Biochemist: The target is a cytidine deaminase from Bacteriovoracales: MKEPVSDIVQKAFKLAQKARENAYADYSKVKVGAAMKAKGSDELFYGANVEVVVNGASVCAERSAVSGMVTGLGGKPELEFVVVCSNTKPALYPCGVCLQVMSEFCSPELDIYIANKDEILEKVKFKDLMPNQYSELPKVLDE

The starting binder is a nanobody: EVQLVESGGGLVQAGGSLRLSCVASGITIDFNQLAWYRQPPGNERDWVATIQGRKTRYADSVKGRFTVSRDNAKNTLYLQMNSLEPEDTATYYCWDRDSNIWGQGTLVTVSS

Where do they meet?

Structural biologist: Mainly at the target's loop around Tyr93 and the stretch from Glu122 to Pro131. Numbering is sequential along each chain, not an antibody scheme. All structures and binding effects here are computed predictions, not laboratory measurements.

Biochemist: In the binder's CDR2, Gly53 grazes target Asp128, while Arg54 and Lys55 form salt bridges to target Asp128 and Glu122. Does G53A+R54Y+K55D help, hurt or do neither?

Structural biologist: It hurts predicted binding badly, and no reliable pose emerges. Replacing both positive charges and adding a negative one beside target acids is a plausible cause, though no substitution is isolated.

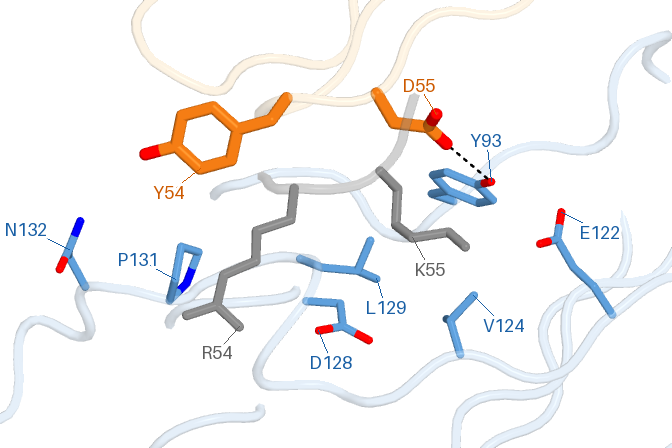
K55D and R54Y near target Glu122 and Asp128, with old side chains gray, new ones orange and target residues blue. Here and below, any dashes link polar atoms that lie close in one sampled model; the description keeps to bonds found in a majority of the models.

Biochemist: Binder Asn32, in CDR1, has no steady contact. Does N32R do anything?

Structural biologist: Yes, it weakens predicted binding and leaves the pose uncertain. The contacts don't explain why.

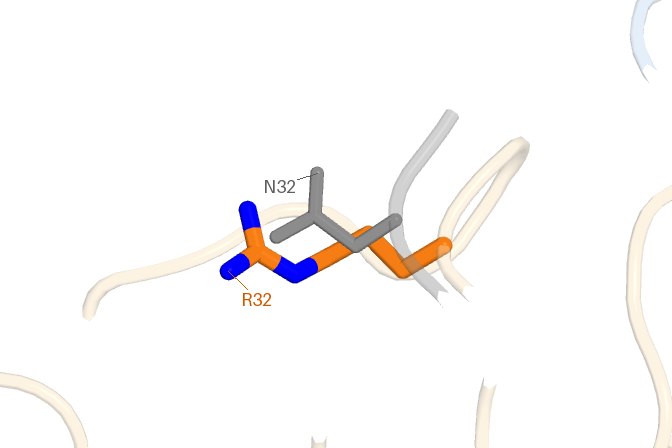
N32R, with no target residue close enough to draw.

Biochemist: Binder Gln52 rests against target Tyr93, Leu99 and Leu129. Is Q52Y stronger, weaker or unchanged?

Structural biologist: Much weaker in the prediction, with no convincing pose. That enclosed spot probably lacks room for a ring.

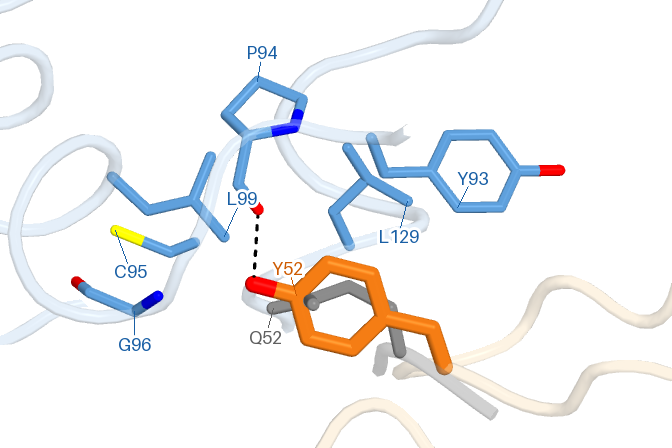
Q52Y among target Tyr93, Leu99 and Leu129.

Biochemist: Binder Gln33 lies against target Tyr93 and hydrogen-bonds to its backbone. How do you rate Q33K?

Structural biologist: It's predicted to hurt greatly, and the docking becomes unreliable. A long, charged side chain may fit poorly where a neutral amide meets backbone.

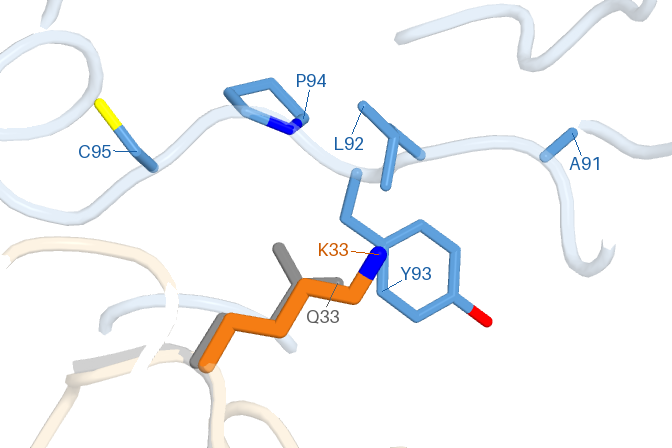
Q33K beside target Tyr93 and Pro94.

Biochemist: Binder Gly53 only brushes target Asp128, Leu129 and Pro131. Does G53I affect binding?

Structural biologist: Yes, predicted binding falls sharply, without a dependable pose. The turn may need glycine's flexibility or small size.

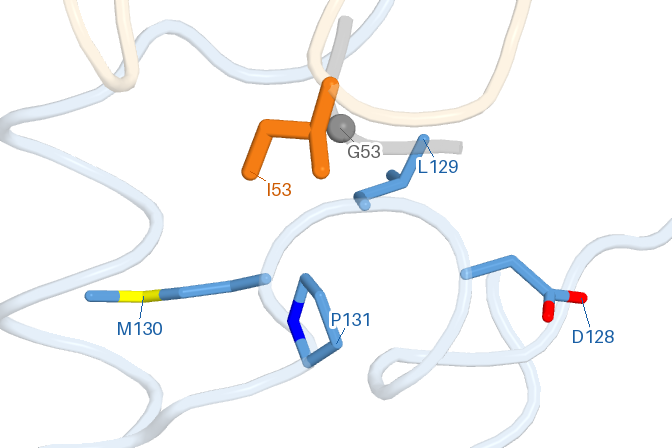
G53I near target Asp128, Leu129 and Pro131.

Biochemist: Binder Thr50, in CDR2, makes no lasting contact. Where does T50L fall: stronger, weaker or unchanged?

Structural biologist: Predicted to be much stronger, so it becomes the working design. Leu50 reaches target Tyr93, probably filling a gap with hydrophobic surface. Binder Gln33 and Gln52 also gain hydrogen bonds to the backbone of target Pro94 and Leu129, respectively.

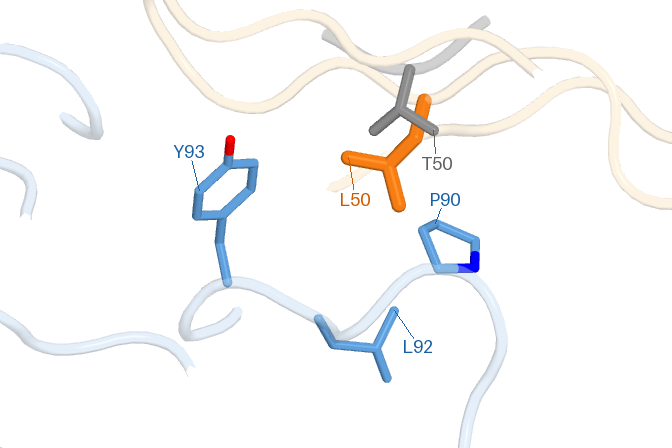
T50L beside target Pro90, Leu92 and Tyr93.

Biochemist: Binder Leu50 now touches target Tyr93, and Arg54 pairs with target Asp128. Binder Arg57 hydrogen-bonds to target Ala91 and Tyr93 and pairs with Glu122. Is L50Y+R54Y+R57L helpful, harmful or neutral?

Structural biologist: Very harmful in the model, which finds no credible pose. Lost salt bridges or crowding at position 50 could be responsible.

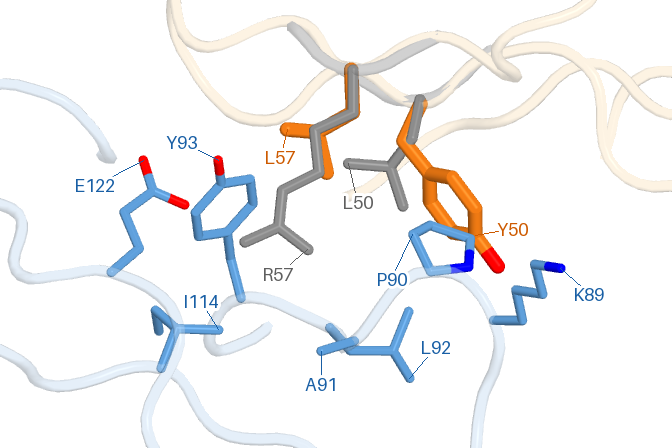
R57L and L50Y, overlaid on the earlier pose, near target Tyr93 and Glu122.

Biochemist: Binder Gln52 contacts target Tyr93, Leu99 and Leu129. In CDR3, Arg97 touches target Leu92 and Cys95 and hydrogen-bonds to Tyr93's backbone, while Asn100 has no steady partner. Does Q52V+R97W+N100T change anything?

Structural biologist: Yes, it weakens predicted binding. Trp97 adds target Val30 and Val32, and Thr100 reaches target Ser28, but Val52 loses Leu99. Backbone hydrogen bonds from all of binder positions 52 and 97 disappear, as do some nearby, which may outweigh the added packing.

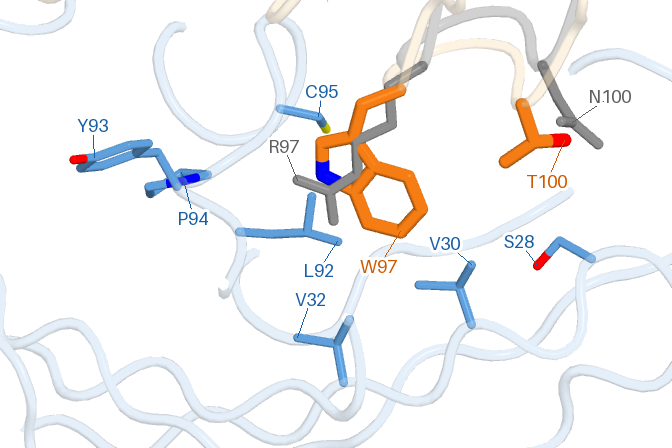
R97W and N100T near target Ser28, Val30 and Leu92.

Biochemist: Binder Gln33, Leu50 and Arg57 all contact target Tyr93. Would you class Q33F+L50I+R57I as stronger, weaker or unchanged?

Structural biologist: Far weaker by prediction, with no settled pose. The new side chains cannot replace the hydrogen bonds of Gln33 and Arg57, a likely cost.

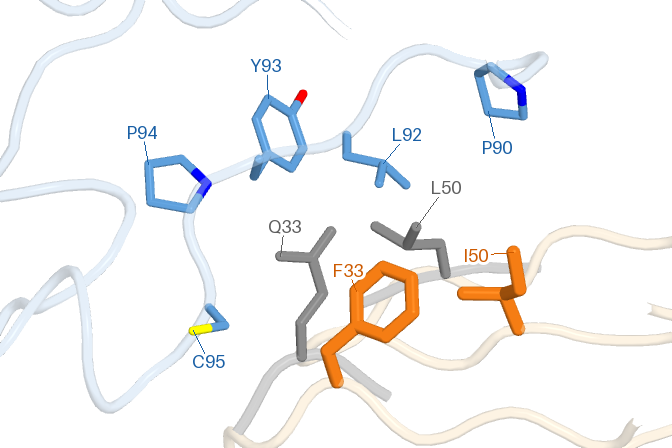
Q33F and L50I around target Tyr93.

Biochemist: Binder Arg54 and Arg57 pair with the target's acids, and Asp98 hydrogen-bonds to the backbone of target Gly96 and Val97. What's your rating for R54S+R57H+D98G?

Structural biologist: It hurts predicted binding severely, leaving no trustworthy pose. Polar anchors change in both CDR2 and CDR3, so the blame can't be assigned.

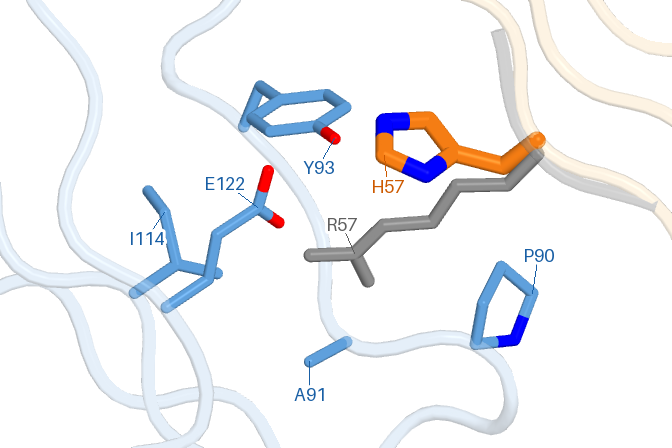
R57H, overlaid on the earlier pose, near target Tyr93 and Glu122.

Biochemist: Binder Arg57 links target Ala91, Tyr93 and Glu122. Does R57F alone matter?

Structural biologist: Yes, predicted binding is far weaker and the pose is unresolved. Phenylalanine offers neither charge nor hydrogen bonds, which suggests packing cannot replace them here.

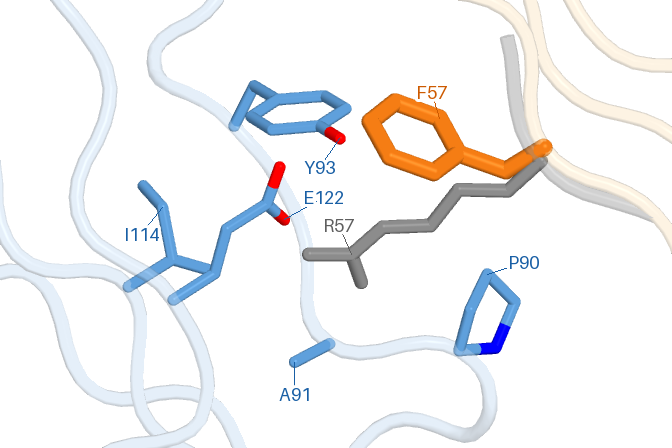
R57F, overlaid on the earlier pose, near target Ala91, Tyr93 and Glu122.

Biochemist: Binder Arg97 lies on target Leu92 and Cys95 and bonds to Tyr93's backbone. Stronger, weaker or no change for R97Y?

Structural biologist: Stronger in the prediction, and this is the new working design. Tyr97 keeps the packing without that hydrogen bond, and binder Trp95 now meets target Leu92. A ring probably suits this nonpolar patch. Binder Gln52 also switches its hydrogen bond to target Pro94, while Gln33 loses its own bond there.

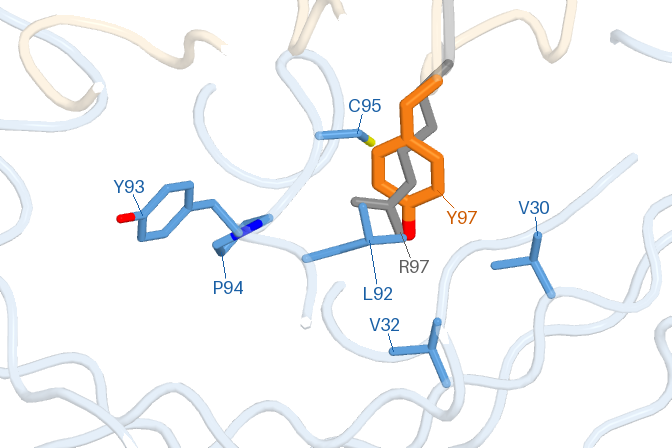
R97Y against target Leu92 and Cys95.

Biochemist: Binder Gln52 now bonds to target Pro94, Arg57 pairs with target Glu122, and Tyr97 covers target Leu92 and Cys95. Does Q52V+R57L+Y97R help or hurt, if either?

Structural biologist: It's expected to hurt a lot. Val52 loses target Pro94 and Leu99, and Leu57 touches only target Pro90. Arg97 regains its backbone bond, but losing both the salt bridge and the ring probably costs more.

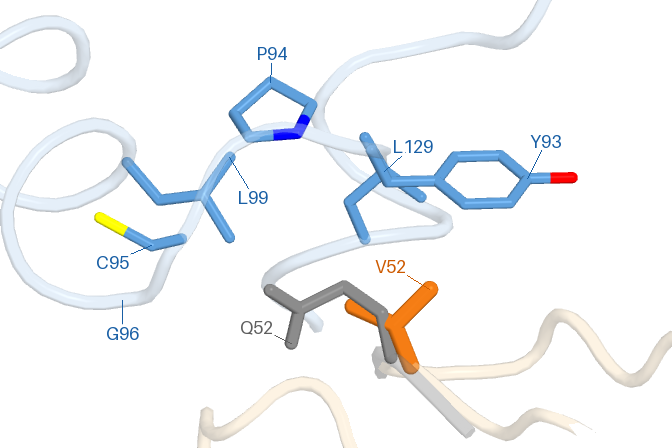
Q52V near target Tyr93, Leu99 and Leu129.

Biochemist: Binder Arg54 pairs with target Asp128, Tyr97 sits on target Leu92 and Cys95, and Asp98 bonds to target Gly96 and Val97. Any effect from R54L+Y97L+D98H?

Structural biologist: Yes, a large drop in predicted binding. Leu54 keeps the backbone bond to Asp128 but not the salt bridge, Leu97 packs much as before, and His98 merely touches target Val97. The missing polar contacts are the likeliest cause.

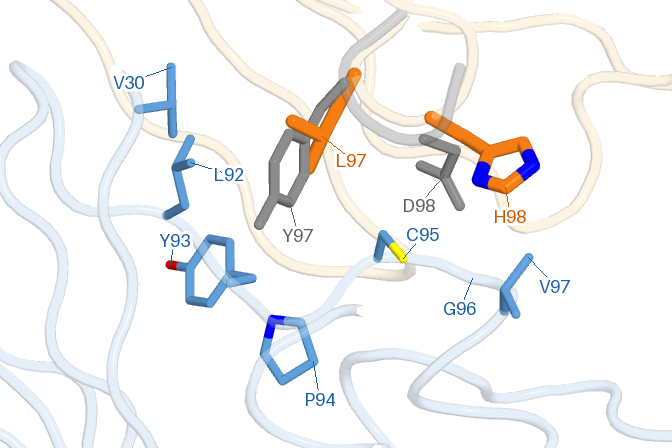
Y97L and D98H near target Leu92, Gly96 and Val97.

Biochemist: Binder Phe31 touches target Met130, Arg57 holds target Tyr93 and Glu122, and Tyr97 covers target Leu92. Which bin for F31I+R57Y+Y97K: stronger, weaker or unchanged?

Structural biologist: Much weaker as modelled, with no clear pose. Given R57F, losing Arg57 could be enough, though the other substitutions may contribute.

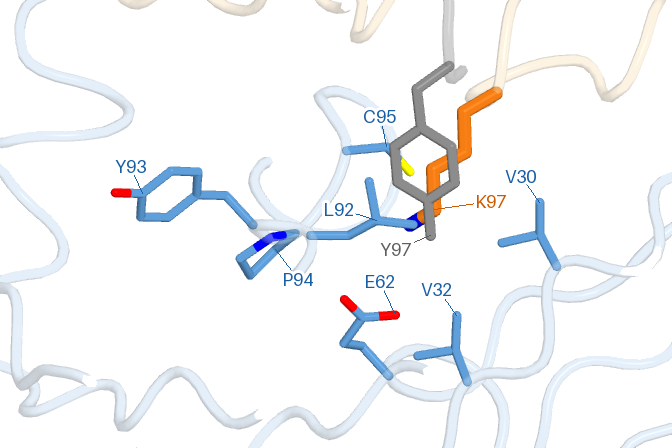
Y97K near target Leu92 and Cys95.

Biochemist: Binder Phe31 meets target Met130, and Gln52 contacts target Tyr93, Pro94, Leu99 and Leu129. Binder Lys55 lies along target Tyr93, Val124, Asp128 and Leu129 and pairs with Glu122. How does F31M+Q52A+K55L rate?

Structural biologist: It helps predicted binding and becomes the working design. Met31 keeps Met130, Ala52 touches only Tyr93, and Leu55 retains lysine's packing without the salt bridge. Binder Tyr37 gains a hydrogen bond to target Lys89's backbone. Leucine may suit those largely hydrophobic neighbors while Arg57 still serves Glu122, but no substitution can be credited alone.

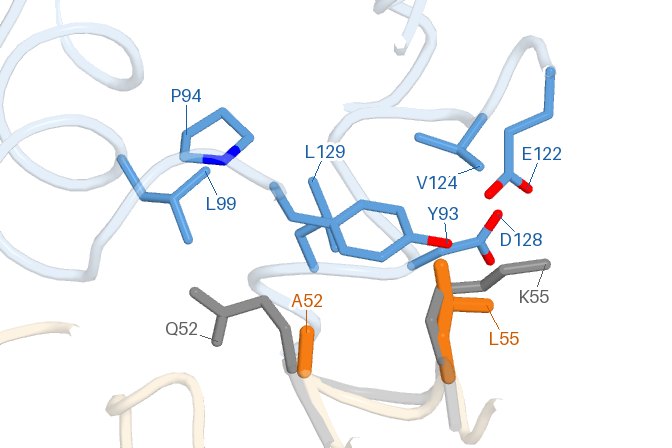
K55L and Q52A near target Tyr93, Val124 and Leu129.

Biochemist: Binder Gln33 still bonds to target Tyr93's backbone. Does Q33R make a difference?

Structural biologist: Yes, it greatly weakens predicted binding. Arg33 keeps that bond and adds target Pro94 and Cys95, but binder Trp95, Tyr97 and Asp98 all lose contacts. The longer side chain seems to push CDR3 aside.

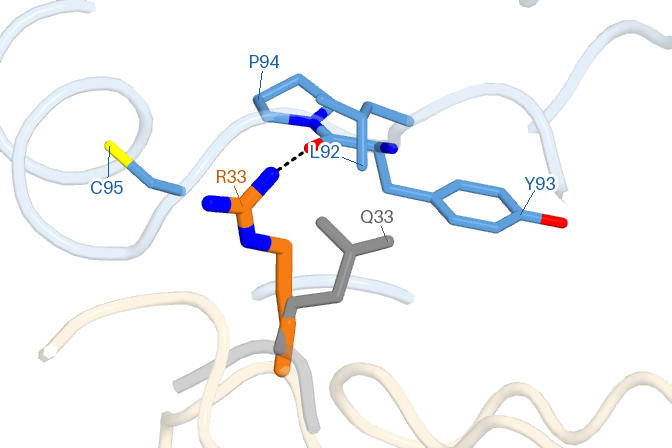
Q33R beside target Tyr93, Pro94 and Cys95.

Biochemist: Binder Tyr97 rests on target Leu92 and Cys95. Is Y97N stronger, weaker or the same?

Structural biologist: Weaker, the prediction says. Asn97 only skims target Leu92, Tyr93 and Cys95, probably being too small and polar to cover them.

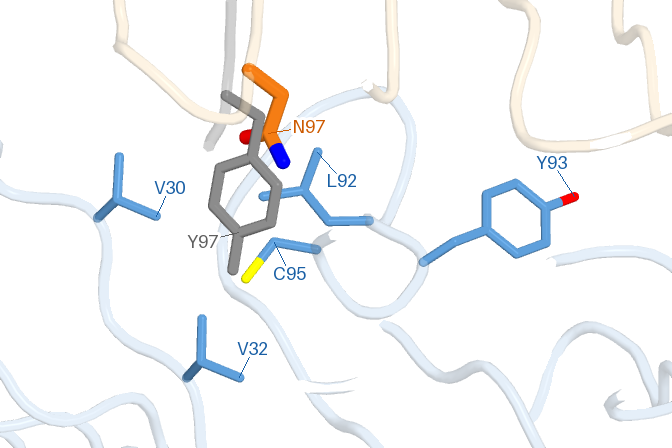
Y97N near target Leu92, Tyr93 and Cys95.

Biochemist: Which design is best overall?

Structural biologist: The one carrying F31M+T50L+Q52A+K55L+R97Y, predicted to bind far better than the start, with a confidently modelled interface: EVQLVESGGGLVQAGGSLRLSCVASGITIDMNQLAWYRQPPGNERDWVALIAGRLTRYADSVKGRFTVSRDNAKNTLYLQMNSLEPEDTATYYCWDYDSNIWGQGTLVTVSS

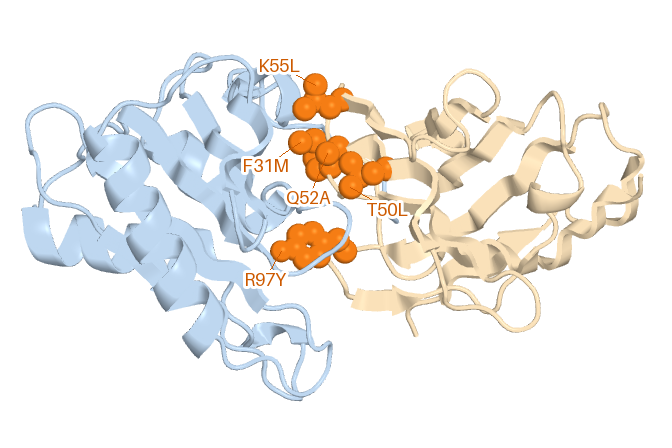
The final complex, target pale blue and binder pale orange, with side chains that differ from the start as orange spheres.

Biochemist: So what does this target want?

Structural biologist: The predictions favor nonpolar packing held by a few polar anchors. Target Tyr93 is central, and binder Leu50 against it gives the clearest gain. Tyrosine at binder position 97 suits target Leu92 and Cys95. Met31, Ala52 and Leu55 are supported only as a set.

They also favor keeping binder Arg57 for target Glu122 and Gln33 for Tyr93's backbone. Binder Arg54 at target Asp128 and Asp98 at target Gly96 look useful, though neither is changed alone. Avoid bulk at binder positions 52 and 53, long positive side chains at 32 and 33, and a small polar residue at 97. Extra contacts are no gain if they displace those already holding the interface.